The target was a site-specific integrase from an unclassified Bacillus, or possibly one domain of that protein. Its site was a largely helical surface of aromatic and aliphatic side chains interspersed with charged ones.

Target sequence: MFLEKLFPHDKKLSIHTVKAYRSDAKTLLSFLTDHSLSFRDIGFPEVKAYNKFIKEKHPAKSSIRKLEVFRRVLDFGYETQFYKAHLSTWISKPISKKG

Starting minibinder, 94 residues: SDEEYFIILKEVLEVLSEKDLSEFGESAADLLEEIVKMKNPKIKKLAKKVVKKLAKNPKKSYVIVKFYKALKAAVKKGDDEKVEKILEKIIKEL

Predicted starting complex, target first:
Amino acid sequence: MFLEKLFPHDKKLSIHTVKAYRSDAKTLLSFLTDHSLSFRDIGFPEVKAYNKFIKEKHPAKSSIRKLEVFRRVLDFGYETQFYKAHLSTWISKPISKKG
Amino acid sequence: SDEEYFIILKEVLEVLSEKDLSEFGESAADLLEEIVKMKNPKIKKLAKKVVKKLAKNPKKSYVIVKFYKALKAAVKKGDDEKVEKILEKIIKEL
């Protein structure tokens, strides 16, 4: 019942997509917590470690989404000067299949 | 898209610890103050109100990024009335 009513009716993202982003955020938080890291502690080595962790633990499609969420967090931190380095540059975006 | 970006940020901020939220909120407040640092006393007062509200609700730090481009453009043009209106909109969302 509630799933049929959760389908969005405007230009906002679907409830499924929003729930997936929240799950991806929790995955990142769990990784940091498990390694005794805060968001402030993220540097290039931690970006590489998280990228490897996600690719080893999750299917390719899920990995792409989780790394996209991570990239956006890093961009937010860079835009707000929370991070001094542009950390997201290490994370490659998926290449277009037609080109 | 910009809308997807802000939805992602909102969801991330919802799950952060209080310590991480406070640090992100502080960084967003510093960005705001940097943008408006050379403006008149009324604009500085509005900016301080934004900083106070953001400290009380750091989960809304994405609002600063949402209005950042418009605020920076208004400051560059010296359009103080528009800067005030944008800051008032930020205050209303916080």

All structures and outcomes here were computed; none was measured experimentally.

Initially, the binder's first helix lay against target Tyr21, Ala25, Arg72 and Val73. Its second covered target Phe39, Phe76 and Phe82, and its fourth also reached Phe76. Each design made three replacements in the parent sequence, the best binder predicted up to then.

## Design 1

Changing valine 15 to leucine, serine 17 to proline and phenylalanine 24 to methionine gave a better predicted binder, and all three were kept. The longer Leu15 retained target Ala25 and Lys26 and reached Leu29, plausibly burying more nonpolar surface. Binder Pro17 grazed that same leucine, while Met24 stayed against the three target phenylalanines.

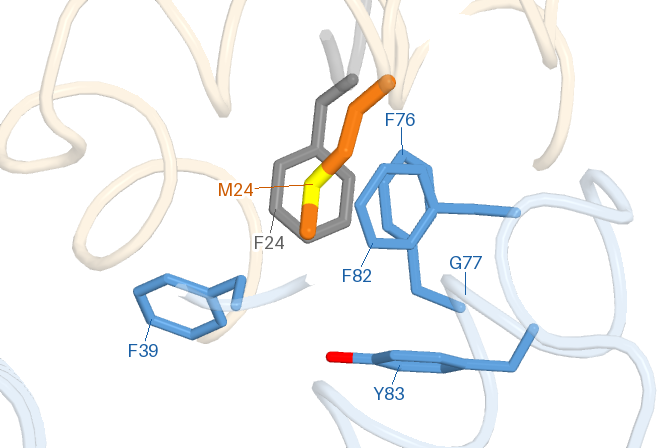
Phenylalanine 24 to methionine, with the old side chain gray, the new one orange, and target residues including Phe39, Phe76 and Phe82 blue. The close-ups each come from a single predicted structure, whose polar contacts are dashed; the text follows the consensus of the predictions, so the two can differ.

## Design 2

With valine 12 to serine, glutamate 34 to arginine and valine 65 to leucine, the modelled interaction got much weaker. No reliable complex emerged. Binder Val12 had rested on target Ala25 and Val73, a nonpolar patch probably ill suited to a hydroxyl.

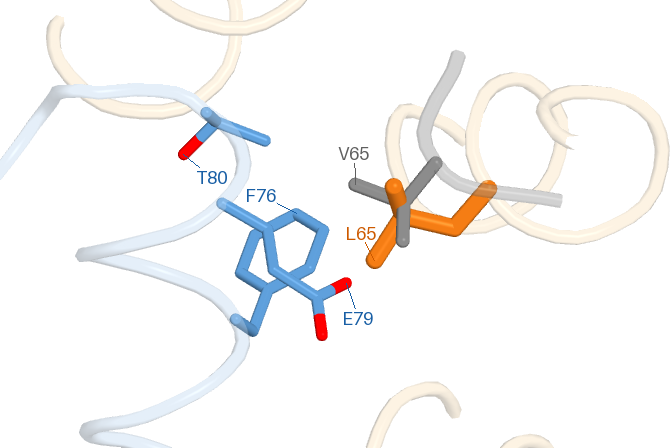
Valine 65 to leucine, near target Phe76, Glu79 and Thr80.

## Design 3

Together, leucine 16 to methionine, phenylalanine 67 to tyrosine and tyrosine 68 to leucine were computed to be highly favorable and entered the parent sequence. Flexible Met16 still lay on target Phe39, now joined by binder Pro17. Binder Tyr67 made no lasting contact, and Leu68 only brushed target Glu79, against which tyrosine had packed. These small differences did not explain so large a gain.

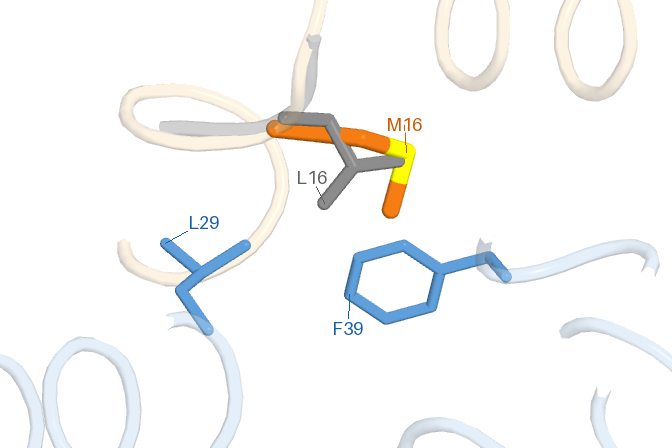
Leucine 16 to methionine, beside target Leu29 and Phe39.

## Design 4

Leucine 13 to alanine, aspartate 20 to methionine and alanine 28 to leucine made a far poorer predicted binder. Ala13 fell short of target Phe76, and Met20 lost aspartate's hydrogen bond to the target Phe39 backbone. Either loss could have mattered; Leu28 still met target Thr80.

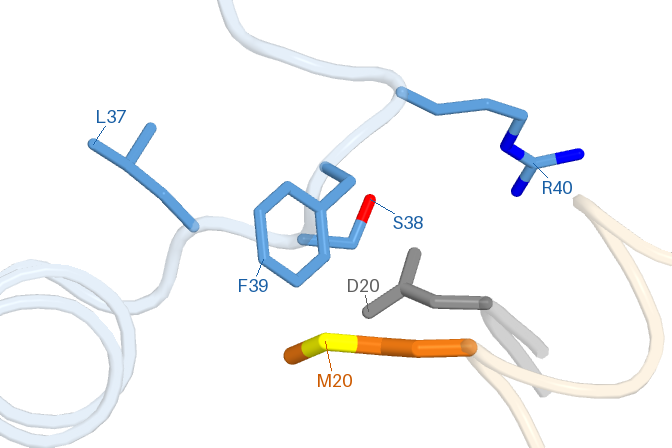
Aspartate 20 to methionine, by target Ser38, Phe39 and Arg40.

## Design 5

The replacements tyrosine 5 to phenylalanine, leucine 15 to phenylalanine and serine 27 to threonine greatly weakened the modelled interaction. Phe15 exchanged target Ala25 for Arg22, perhaps because a ring fitted less snugly. Phe5 lacked the hydroxyl that had bonded to target Glu79, and Thr27 left target Phe82 to hydrogen-bond with the Thr80 backbone.

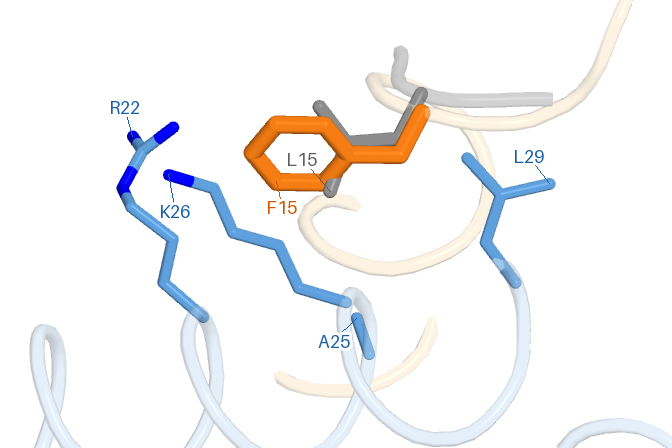
Leucine 15 to phenylalanine, among target Arg22, Ala25, Lys26 and Leu29.

## Design 6

Combining tyrosine 5 to glutamine, isoleucine 8 to phenylalanine and glutamate 23 to tryptophan was computed to be strongly unfavorable. Neutral Trp23 could not keep the salt bridge to target Arg40, one possible cause. Gln5 only skimmed target Arg72, and although Phe8 kept isoleucine's partners, binder Glu4 lost its hydrogen bond to target Tyr21.

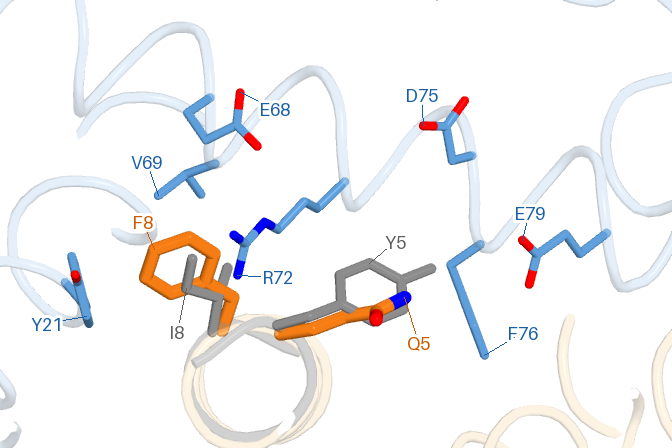
Isoleucine 8 to phenylalanine and tyrosine 5 to glutamine, with target Tyr21, Val69, Arg72 and Glu79.

## Design 7

A much poorer predicted binder resulted from glutamate 11 to valine, leucine 15 to lysine and glutamate 23 to leucine. It could not be placed with confidence. Removing the acidic partners of target Arg22 and Arg40, while adding positive charge near target Lys26, probably spoiled the charge match.

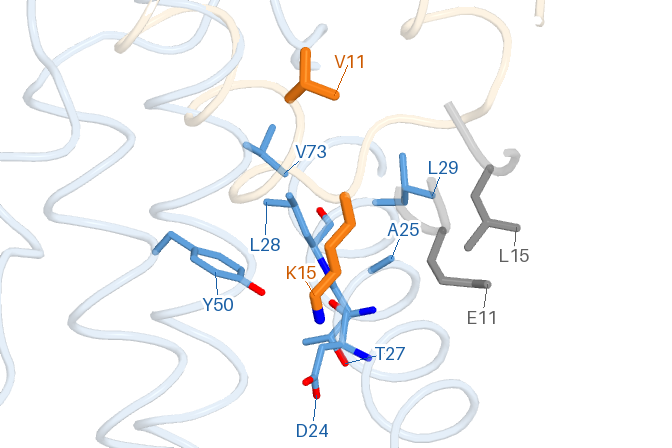
Leucine 15 to lysine and glutamate 11 to valine, overlaid on the parent's pose, with target Ala25, Leu28 and Leu29.

## Design 8

After tyrosine 5 to aspartate, methionine 16 to glutamine and alanine 28 to leucine, the modelled interaction was far weaker. The binder's placement was uncertain, so no contacts could be compared, but polar glutamine may have been a poor neighbour for target Phe39.

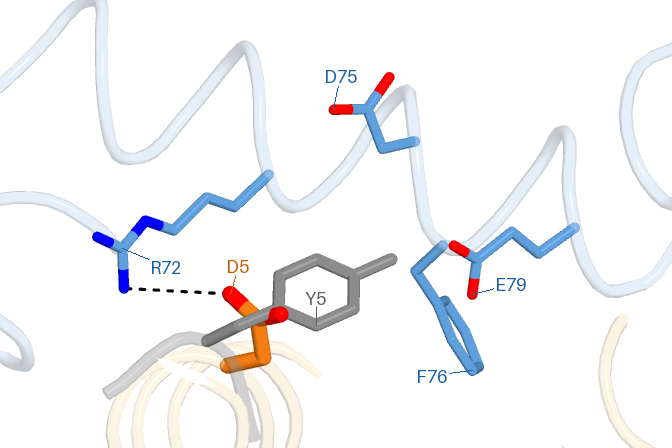
Tyrosine 5 to aspartate, near target Arg72, Asp75 and Glu79.

## Design 9

Tyrosine 5 to lysine, methionine 24 to phenylalanine and valine 65 to tyrosine strengthened the modelled interaction and were carried forward. The restored Phe24 met the same three target phenylalanines, while the larger Tyr65 spanned target Phe76 and Glu79. Binder Leu9 gained target Arg72 and Val73. This added packing may have outweighed losing the hydrogen bond from position 5 and placing Lys5 beside the like charge of target Arg72.

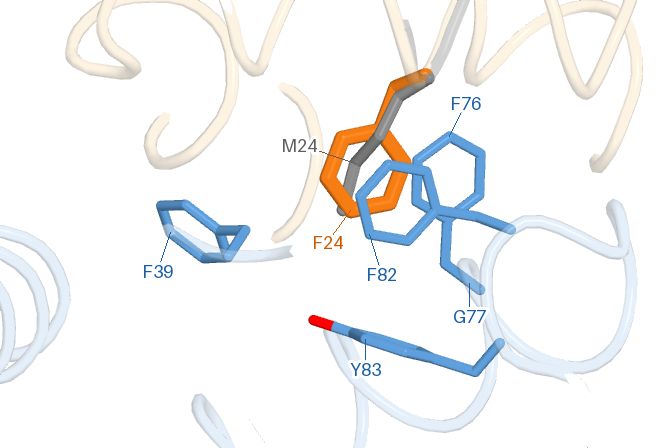
Methionine 24 to phenylalanine, among target Phe39, Phe76 and Phe82.

## Design 10

Serine 27 to alanine, methionine 38 to glycine and asparagine 40 to serine left predicted binding essentially unchanged, and the parent sequence stood. Ala27 still touched target Phe82, suggesting that the hydroxyl was dispensable. The other two positions lay in a binder loop without steady target contact.

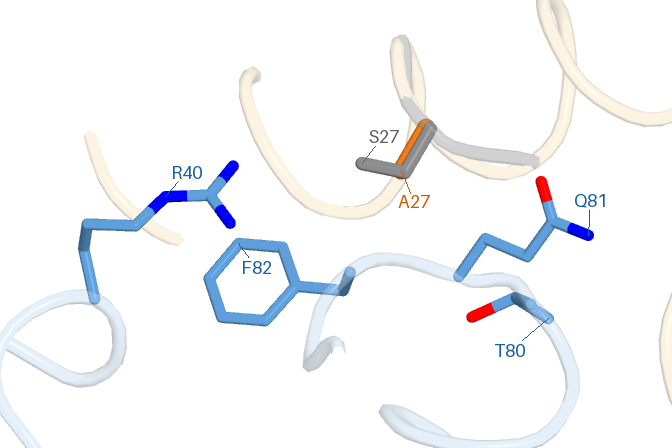
Serine 27 to alanine, beside target Thr80, Gln81 and Phe82.

## Design 11

Changing glutamate 4 to proline, lysine 5 to leucine and glutamate 11 to proline was computed to be unfavorable. Pro4 gave up the hydrogen bond to target Tyr21, and Pro11 the salt bridge to target Arg22, although binder Glu14 took over that pairing. Leu5 stayed on target Arg72. Proline, lacking a backbone NH, may also have strained the first helix.

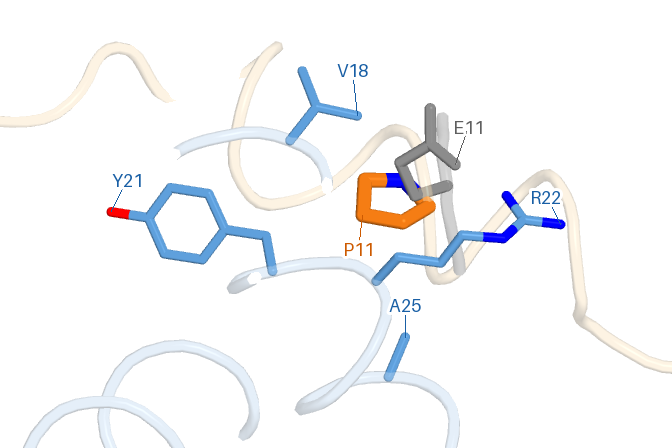
Glutamate 11 to proline, facing target Val18, Tyr21 and Arg22.

## Design 12

With aspartate 20 to glutamate, phenylalanine 24 to methionine and tyrosine 65 to aspartate, the design was a far poorer predicted binder. The binder shifted, Met24 lost target Phe39, and binder Leu13 left target Phe76. A new salt bridge from Asp65 to target Arg72 apparently could not repay the lost packing, even with Glu20 preserving the backbone hydrogen bond.

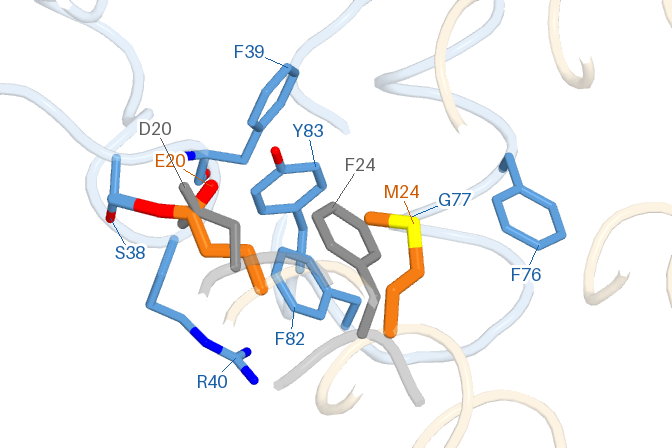
Phenylalanine 24 to methionine and aspartate 20 to glutamate, with target Ser38, Phe39, Phe76 and Phe82.

## Design 13

Leucine 13 to aspartate, aspartate 20 to serine and leucine 31 to glutamine sharply weakened the modelled interaction, leaving no dependable arrangement. The two leucines had covered target Phe76, Thr80 and Gln81. Burying a carboxylate against the phenylalanine would probably have been especially costly.

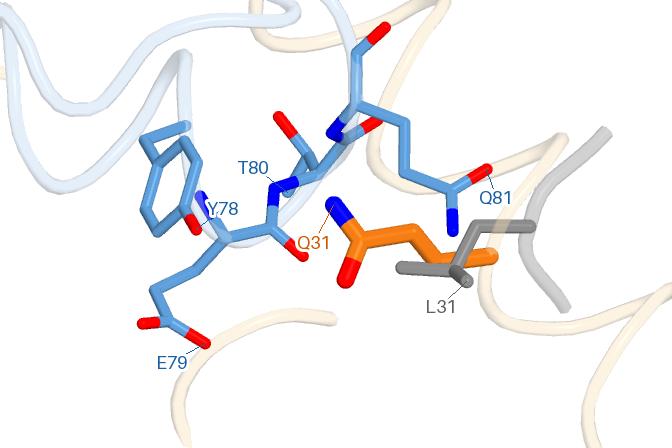
Leucine 31 to glutamine, superimposed on the parent's pose, with target Thr80 and Gln81.

## Design 14

Serine 1 to arginine, aspartate 20 to tyrosine and tyrosine 62 to histidine were computed to be very unfavorable. No trustworthy complex was obtained. Binder positions 1 and 62 had scarcely met the target, so the likelier cause was a bulky ring replacing Asp20 against the target Phe39 backbone.

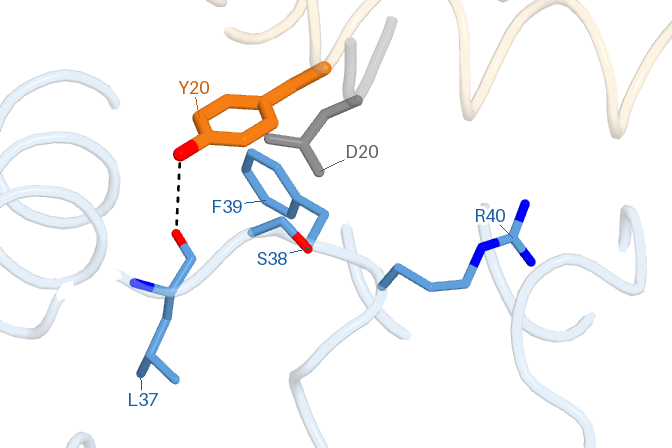
Aspartate 20 to tyrosine, by target Ser38, Phe39 and Arg40.

## Design 15

Valine 12 to phenylalanine, glutamate 23 to aspartate and serine 61 to methionine produced a much poorer predicted binder. Phe12 reached target Leu28 and Phe39, but binder Leu9 lost target Arg72 and Val73, as though the ring propped the helix away. The shorter Asp23 no longer bridged to target Arg40. New packing of Met61 on target Phe76 did not compensate.

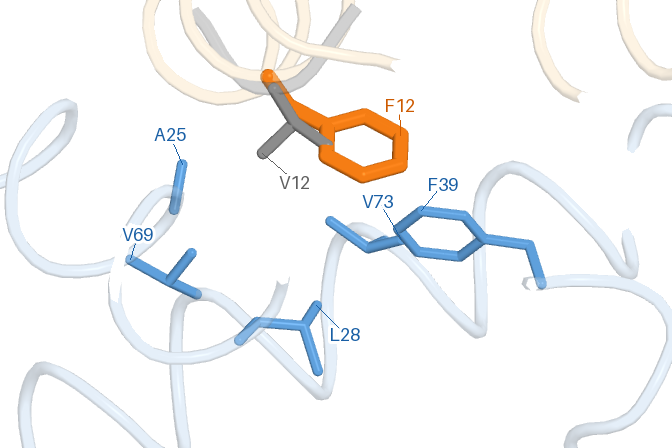
Valine 12 to phenylalanine, among target Ala25, Leu28, Phe39 and Val73.

## Design 16

On changing isoleucine 7 to arginine, serine 27 to glutamate and leucine 31 to isoleucine, the modelled interaction became much weaker. Glu27 gained a salt bridge to target Arg40, but Arg7 traded target Leu13 for Val18, and Ile31 lost target Thr80. The original packing may have been worth more than the added ion pair.

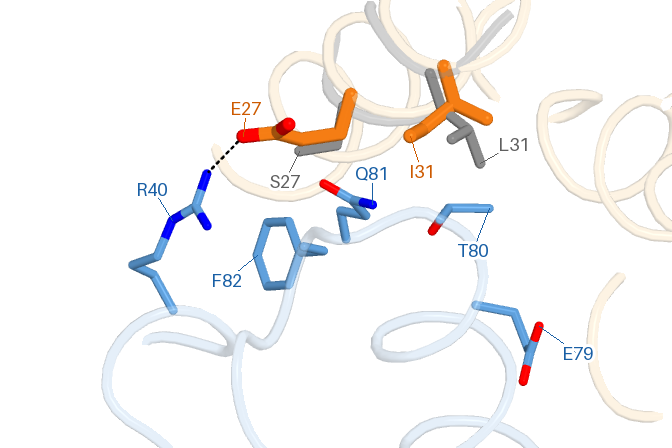
Serine 27 to glutamate and leucine 31 to isoleucine, near target Arg40, Thr80, Gln81 and Phe82.

## Design 17

Leucine 15 to histidine, alanine 28 to lysine and leucine 68 to valine were computed to be deeply unfavorable, with no well-defined binding position. Histidine may have suited target Ala25 and Leu29 poorly, and lysine may have crowded target Thr80.

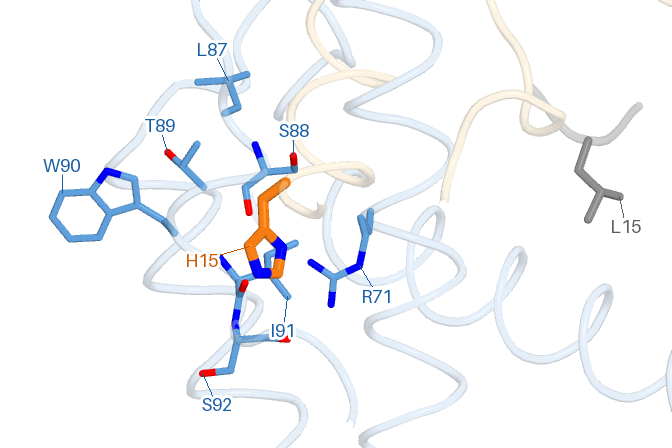
Leucine 15 to histidine, laid onto the parent's pose, with target Arg71, Leu87 and Trp90.

## Design 18

The replacements leucine 9 to valine, leucine 13 to isoleucine and leucine 68 to glutamate yielded a far poorer predicted binder. Val9 and Ile13 both kept target Phe76, but the shorter valine missed target Arg72 and Val73. Glu68 lost contact with target Glu79, possibly through charge repulsion.

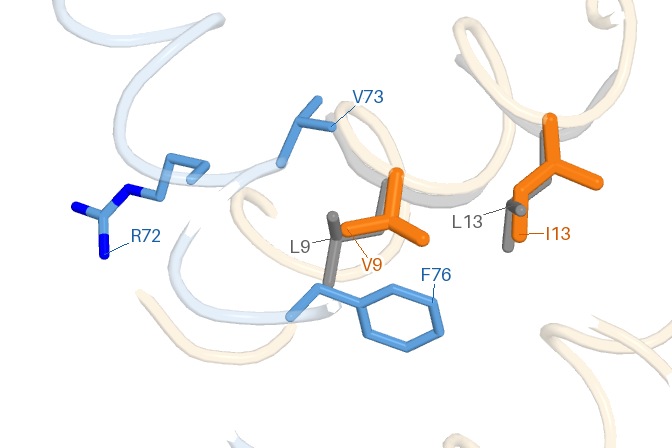
Leucine 9 to valine and leucine 13 to isoleucine, with target Arg72, Val73 and Phe76.

## Design 19

With leucine 31 to glutamate, lysine 44 to arginine and tyrosine 65 to phenylalanine, the modelled interaction got far weaker. Glu31 lost target Gln81, and binder Leu9 lost target Val73. Binder Phe65 kept tyrosine's partners, and Arg44 made no steady contact. Charge at position 31 was a plausible cause, though not an isolated one.

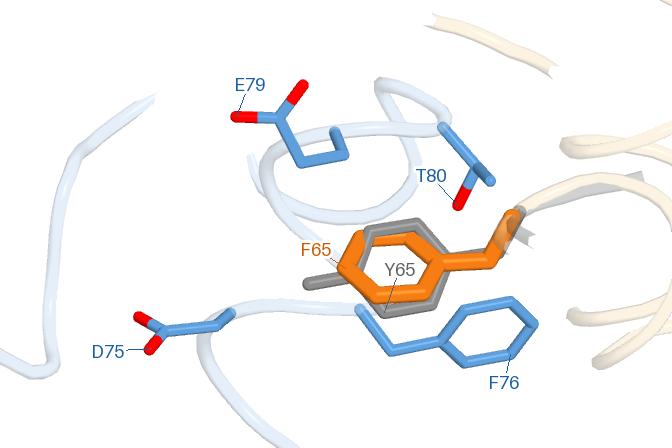
Tyrosine 65 to phenylalanine, beside target Phe76 and Glu79.

## What the predictions favored

Design 9, which built on designs 1 and 3, was the best overall. It was a far better predicted binder than the start, with a confidently modelled interface.

Final sequence: SDEEKFIILKEVLELMPEKDLSEFGESAADLLEEIVKMKNPKIKKLAKKVVKKLAKNPKKSYVIYKYLKALKAAVKKGDDEKVEKILEKIIKEL

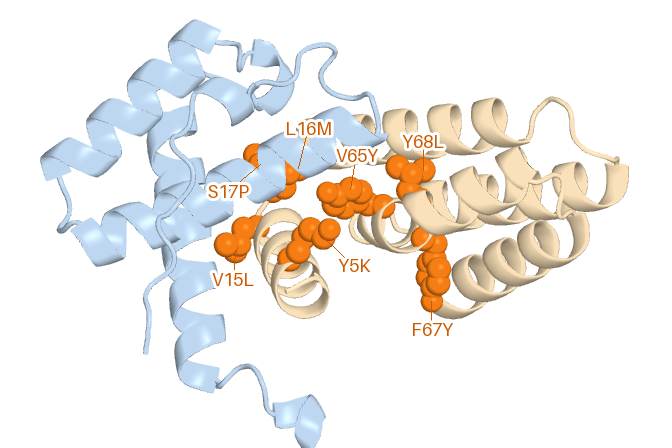
The final complex, with the target pale blue, the binder pale orange and side chains differing from the start as orange spheres.

Because replacements came in threes, preferences at single positions remained inferences. The predictions favored a closely fitted nonpolar core: aliphatic binder residues at 8, 9, 12, 13 and 15, Met16 on target Phe39, Phe24 among the target's three phenylalanines, Tyr65 across target Phe76 and Glu79, and Leu31 on target Thr80. Around it they favored small binder residues at 27 and 28, and acidic ones with specific partners: Glu4 for target Tyr21, Glu11 for target Arg22, Asp20 for the target Phe39 backbone and Glu23 for target Arg40.

They disfavored polar or shortened side chains in the core, rings at binder positions 12 and 15, prolines in the first helix, loss of those acidic partners, and new salt bridges gained at the expense of packing.